# Shaping a minibinder against the replisome organizer

The binder covers a mixed surface on the replisome organizer: a positively charged N-terminal stretch, a largely hydrophobic helical face, and a loop carrying proline and aromatic side chains.

Target sequence: MARKRMISPNFWTDEKVGECSVQERLLFMGLISNADDEGYGRANPKLLKSLIFPYDDLRASDLEKWLSHLGGLKMLVLYKYEEQTYYYLPNFLKHQTINKPTETDFPRLETERCSITTVVIQ

Starting binder, 64 residues: FSEKEIEEALALAKNLERIKTFNELLYVFQVLRELLRSGDEEAREAYARFLKFAERFFEEFAKQ

Predicted starting complex, target first:
């Protein structure tokens, strides 16, 4: 279930939104909407397509490309854990006003069992 | 989302020029996606209009 998000206006000025296409900006907004209270989420392209662009005629490869670009801009961190890809929004908590955030159910980025996909899902 | 939150977001979706902040934009985006997922037919047209508005909103924000 999506949750109402309250984000500092400075969040958008701290991100490299100007280097993103409209589609990538919409994807990023959807990632914010889909993230848990700690800024974690699943980065499965088919899942994200169904959650963010359910009626758009888009391919999973389009989302992979856009996720890769956002990762290169450091607007998110893509990582793998046990053959699944996840994302983390590094500036999310800095700009959130969540009282008593719910702990993430996703593998945390800091675990040594994760591998960071800095050049993204190639 | 509560029933009140949905009603507030739909009011903004009917009058998109009232959206002034990214939080309002995100709020309407979130509610419309939820309605689309549940099969709400009216949400489809509202979502299409919202996407065109969001494109302009992002462009305007990038200037200042």
């Amino acid at each position: 279930m999506a949750r109402k998000r309250m984000i500092s206006p400075n969040f958008w000025t701290d991100e490299k939104v100007g280097e993103c296409s409209v589609q990538e900006r919409l994807l990023f907004m959807g990632l914010i909407s889909n993230a848990d209270d700690e800024g974690y989420g699943r980065a499965n392209p088919k899942l994200l397509k169904s959650l963010i662009f359910p009626y758009d005629d888009l391919r999973a490869s389009d989302l992979e490309k856009w996720l890769s670009h956002l990762g290169g801009l450091k607007m998110l961190v893509l990582y793998k854990y046990e053959e699944q890809t996840y994302y983390y929004l590094p500036n999310f908590l800095k700009h959130q006003t969540i009282n008593k955030p719910t702990e993430t159910d996703f593998p945390r980025l800091e675990t040594e069992r994760c591998s960071i996909t800095t050049v993204v899902i190639q | 989302f509560s029933e009140k939150e949905i009603e507030e977001a739909l009011a903004l979706a009917k009058n998109l020029e009232r959206i002034k902040t990214f939080n309002e934009l995100l709020y309407v985006f979130q509610v419309l996606r939820e309605l689309l997922r549940s099969g709400d037919e009216e949400a489809r047209e509202a979502y299409a209009r919202f996407l065109k508005f969001a494109e302009r909103f992002f462009e305007e924000f990038a200037k200042q």

The binder meets this surface mainly with its second and third helices. All structures and binding changes here are computed predictions, not measurements. Each mutant is compared with the baseline, the best design so far, and substitutions are always in the binder.

1. F29L and L36Y alter helix 2, where F29 rests on target M29 and G30, and L36 on target Y55. Predicted binding drops, and the baseline stays. The mutant cannot be placed reliably, so the cause is unclear: leucine may underfill its patch, or tyrosine may crowd the target's loop.

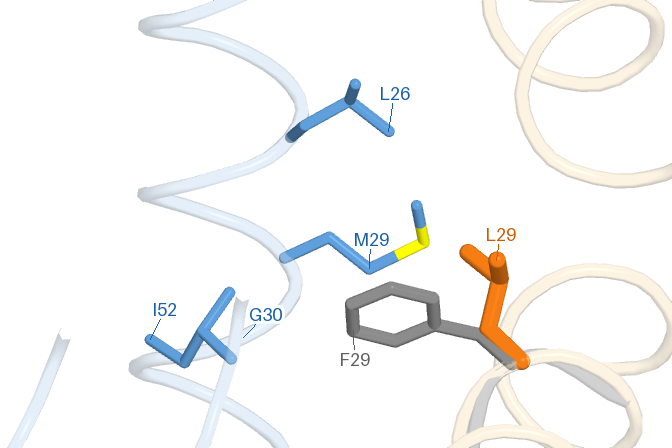
F29L overlaid on the baseline pose, with the old side chain gray, the new one orange, and target L26, M29, G30 and I52 blue. These views use one predicted model apiece and draw its polar contacts as dashes; some don't hold up in repeat predictions, and the text doesn't count them.

2. F1M, E5D, F61Q and A62K change both ends of the binder. F1 touches target A2 and K4, E5 grazes that lysine, F61 meets target W12 and T13, and A62 has no lasting partner. The binder is now expected to bind more readily, and all four carry forward. M1 lies along target residues 1 to 4, D5 forms a salt bridge with target K4, K62 reaches target R25, and Q61 makes no steady contact. A better grip on the basic N-terminus may explain the gain.

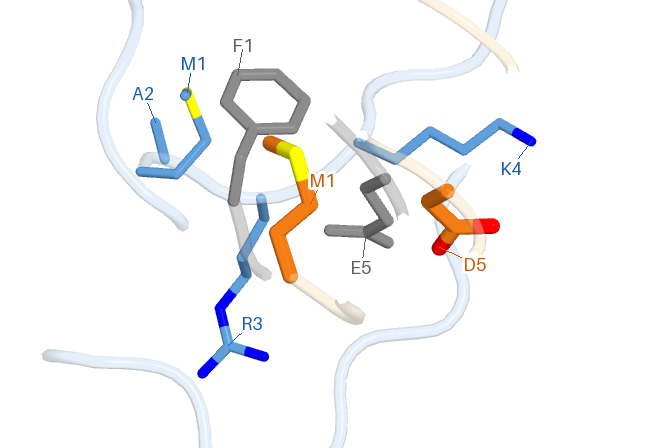
F1M and E5D beside target M1, A2, R3 and K4, with the old binder overlaid on the new pose.

3. R33V, E34G, Y47L and F58G come together. R33 hydrogen-bonds to target S33 and the target L51 backbone, and Y47 to the target I52 backbone. E34 touches target M1, while F58 covers target R25, L26 and M29. The modelled hold loosens sharply, and the mutant is dropped. No dependable pose emerges, plausibly because smaller side chains give up both hydrogen bonds and aromatic packing, while glycines destabilize helices.

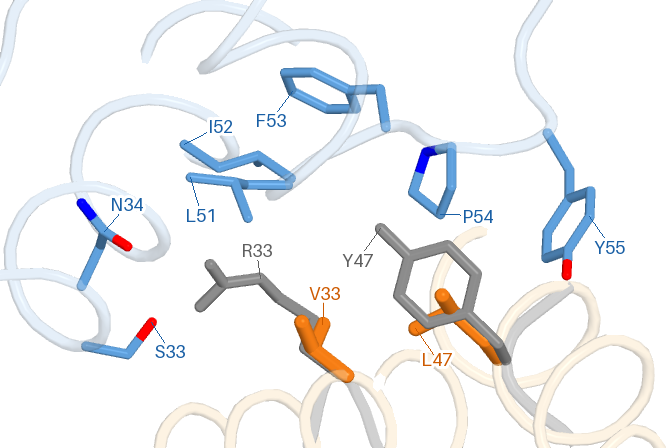
R33V and Y47L overlaid on the baseline pose, near target S33, N34 and L51 through Y55.

4. M1L, L26S, Y27L and L36I replace residues touching, respectively, the target's N-terminus, its R5, M29 and I32, its K4, and its Y55. The set seems to leave predicted affinity intact, and the baseline stays. L1 makes a backbone hydrogen bond with target A2, S26 meets target I7 and M29, L27 loses contact, and I36 adds target P54. These positions may be tolerant, or gains may offset losses.

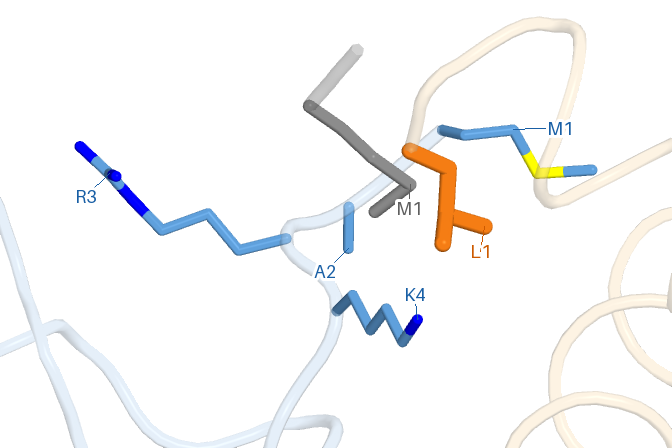
M1L beside target M1, A2, R3 and K4.

5. L26V, F29E, R33W and L51H alter the middle of the interface. L26 and F29 share target M29, R33 bonds to target S33, and L51 brushes target L26 and D56. Binding falls steeply, per the model, and nothing is kept. No pose is trustworthy, but burying a charge at position 29 and squeezing in tryptophan at 33 are plausible costs.

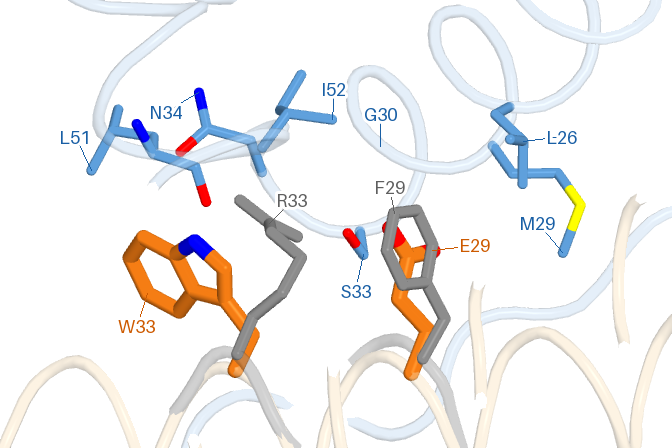
R33W and F29E overlaid on the baseline pose, near target M29, G30, S33 and I52.

6. R33K, R44K and L51M replace the arginine bonded to target S33 and L51, the arginine against target Y55, and the leucine grazing target L26. The binder is predicted to bind more readily, and this becomes the baseline. K33 keeps the bond to target S33, K44 stays on target Y55, and M51 settles against target L26 and F53. Flexible methionine may fill that hydrophobic space better, though its effect is not isolated.

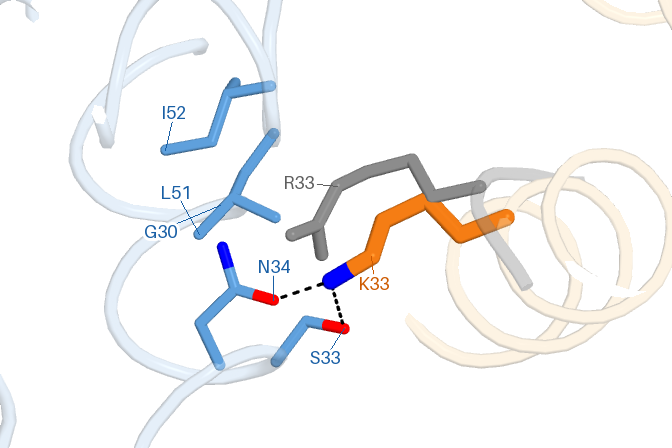
R33K with target G30, S33, N34, L51 and I52.

7. Y47F removes the hydroxyl from a helix 3 tyrosine that bonds to the target I52 backbone and leans on target P54 and Y55. The computed hold tightens, and F47 is kept. The ring retains both packing partners without the hydrogen bond. That bond probably does not repay the cost of taking the hydroxyl out of water.

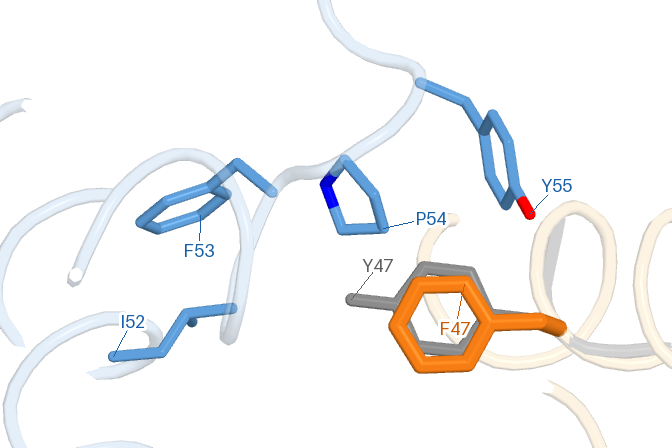
Y47F against target I52, F53, P54 and Y55.

8. F22L, F29Q, K33G and L36I run along helix 2. F22 touches target W12, M29 and I32, and F29 covers target M29, G30, S33 and I52. K33 bonds to target S33, and L36 meets target Y55. Together they seem to diminish predicted affinity greatly, and are discarded. L22 shifts toward target I7 and F11, Q29 bonds to the target L26 backbone, G33 loses contact, and I36 moves to target P54. Lost central packing and a more flexible helix are likely contributors.

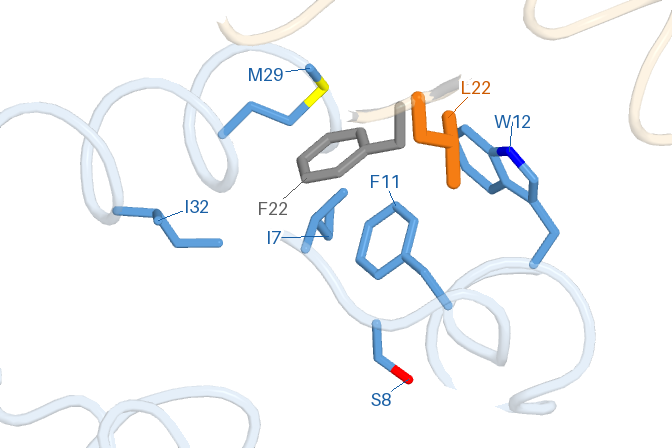
F22L among target I7, F11, W12, M29 and I32.

9. F29H and Q61E change the ring over target M29 and G30, and a glutamine skimming target W12 and R25. Modelled binding drops heavily, so the baseline stands. The complex has no reliable geometry. Histidine may be too polar for this patch, although the new charge at 61 could also matter.

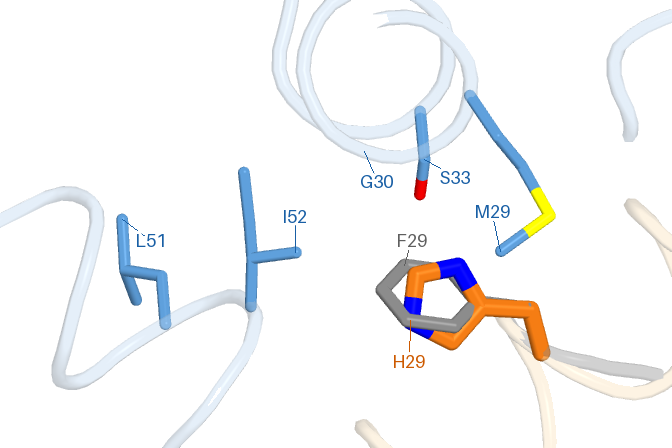
F29H overlaid on the baseline pose, near target M29, G30, S33 and I52.

10. F22L now comes alone, replacing the ring against target W12, M29 and I32. The binder is expected to bind less readily, and F22 stays. Leucine keeps target W12 but trades the other two for target I7 and F11. Its short, branched shape may suit this hydrophobic site less well.

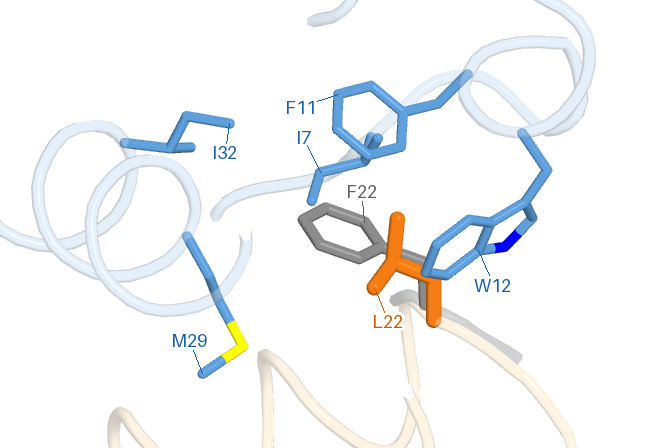
F22L with target I7, F11, W12, M29 and I32.

11. L26I, R37A, F58N and E59D span both main interface helices. L26 touches target R5, I32 and S33, and R37 has no steady partner. F58 covers target W12, V22, R25 and L26, and E59 meets the same valine. The predicted hold loosens greatly, and the set is rejected. With no credible pose, one guess is that small, polar asparagine cannot replace the broad packing of F58.

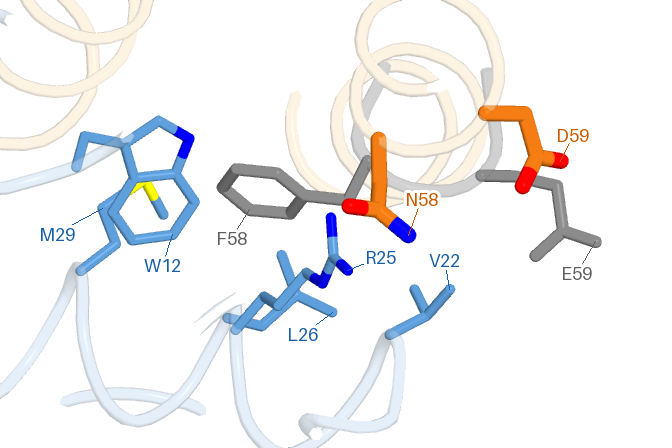
F58N and E59D overlaid on the baseline pose, near target W12, V22, R25 and L26.

12. F22M, K33Q and K62R replace residues contacting target W12, S33 and R25, respectively. Computed affinity seems about the same, and the baseline is retained. Q33 bonds to target S33, N34 and the L51 backbone, while R62 puts its positive charge near that of target R25. M22 touches target I7 and W12 but, like leucine, gives up target M29 and I32. Methionine may adapt better than leucine, or the added hydrogen bonds may offset losses.

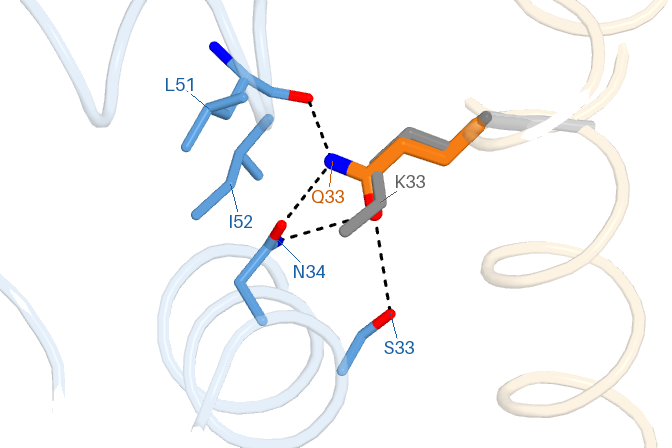
K33Q with target S33, N34, L51 and I52.

13. E59D shortens a helix 3 side chain resting on target V22. Binding drops, per the model, and E59 stays. Aspartate has the same charge but hardly reaches the valine, suggesting that glutamate's length, or its greater preference for helices, matters.

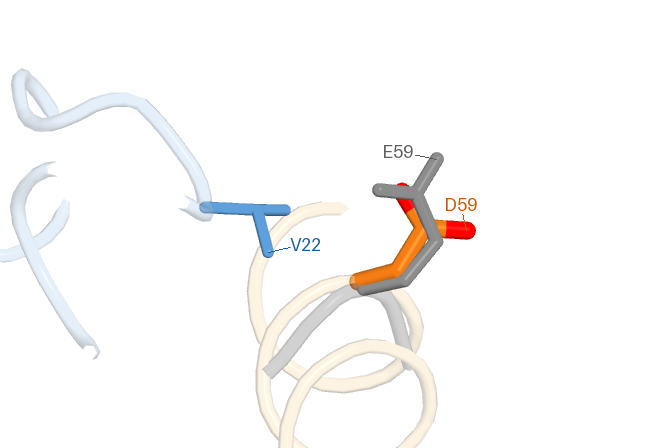
E59D beside target V22.

14. Q30K, F50M, E55D and E59Y arrive together. Q30 bonds to the target R3 backbone, F50 grazes target M29, and both glutamates touch target V22. The binder is predicted to bind far less readily, and none is kept. Its placement is uncertain, but lysine may be repelled by the basic N-terminus, and packing around the valine may suffer.

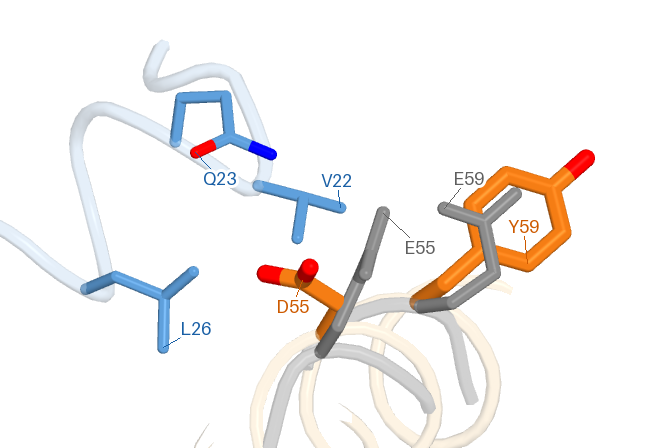
E55D and E59Y overlaid on the baseline pose, near target V22, Q23 and L26.

15. E17P, in a loop, and A48K, in helix 3, replace residues with no lasting target contact. The modelled hold tightens, and both carry forward. K48 reaches target Y55, while P17 stays clear of the target. Lysine's long stem may pack usefully on the ring, and proline may stiffen the loop, but their effects cannot be separated.

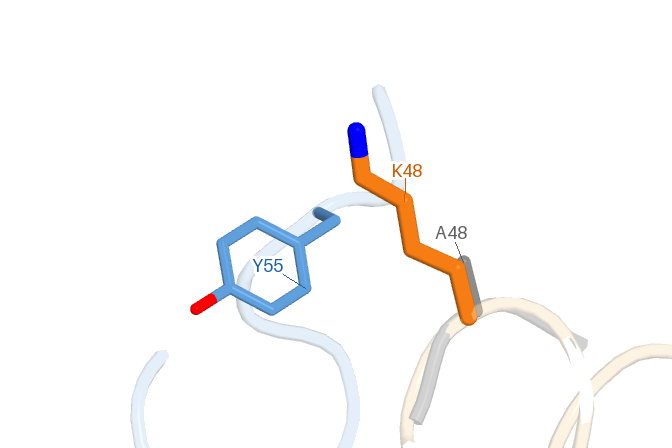
A48K beside target Y55.

16. L26K, Y27W, Q30F and E55T mostly face the target's N-terminal stretch. L26 touches target R5, I32 and S33, Y27 meets target K4, and Q30 bonds to the backbone of target R3 and R5. Farther off, E55 touches target V22. The set seems to diminish predicted affinity severely, and is dropped. No convincing pose remains. Phenylalanine cannot make glutamine's hydrogen bonds, and lysine near target R5 may add repulsion.

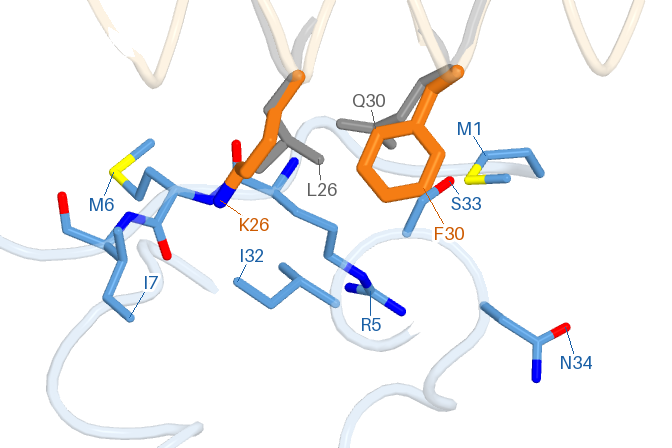
L26K and Q30F overlaid on the baseline pose, near target R5, M6, I7, I32 and S33.

The best design is mutant 15, predicted to bind far better than the start, with a confidently modelled interface. It carries F1M, E5D, E17P, R33K, R44K, Y47F, A48K, L51M, F61Q and A62K.

Final sequence: MSEKDIEEALALAKNLPRIKTFNELLYVFQVLKELLRSGDEEAKEAFKRFMKFAERFFEEQKKQ

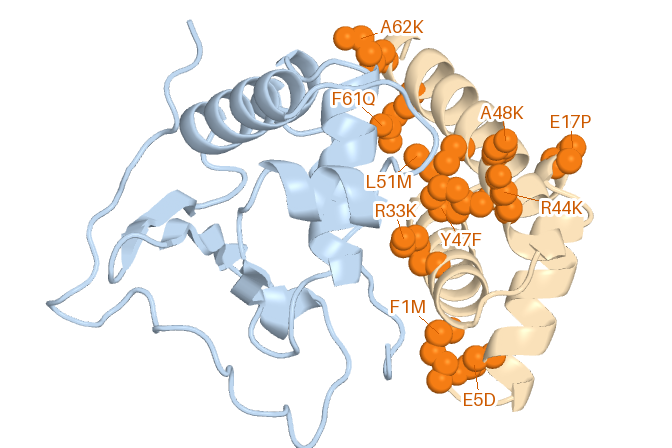
The final complex, with the target pale blue, the binder pale orange, and side chains that differ from the start as orange spheres.

For this target, the predictions favor an aromatic core on the binder: F22 against target W12 and I32, F29 over target M29 and G30, F47 on target P54 and Y55, and F58 across target W12, R25 and L26. Single substitutions support phenylalanine over leucine at 22 and over tyrosine at 47. The case for F29 and F58 rests on combined changes.

Around that core, they favor hydrogen-bond donors at binder positions 30 and 33, with glutamine at 30 and more latitude at 33. The favored combinations also put an acid at 5 beside target K4, methionine at 51 against target F53, and lysines at 44 and 48 along target Y55. They argue against shortening binder E59 to aspartate and, less directly, against small or polar residues in the core, lysine or phenylalanine at 30, and glycines in the interface helices.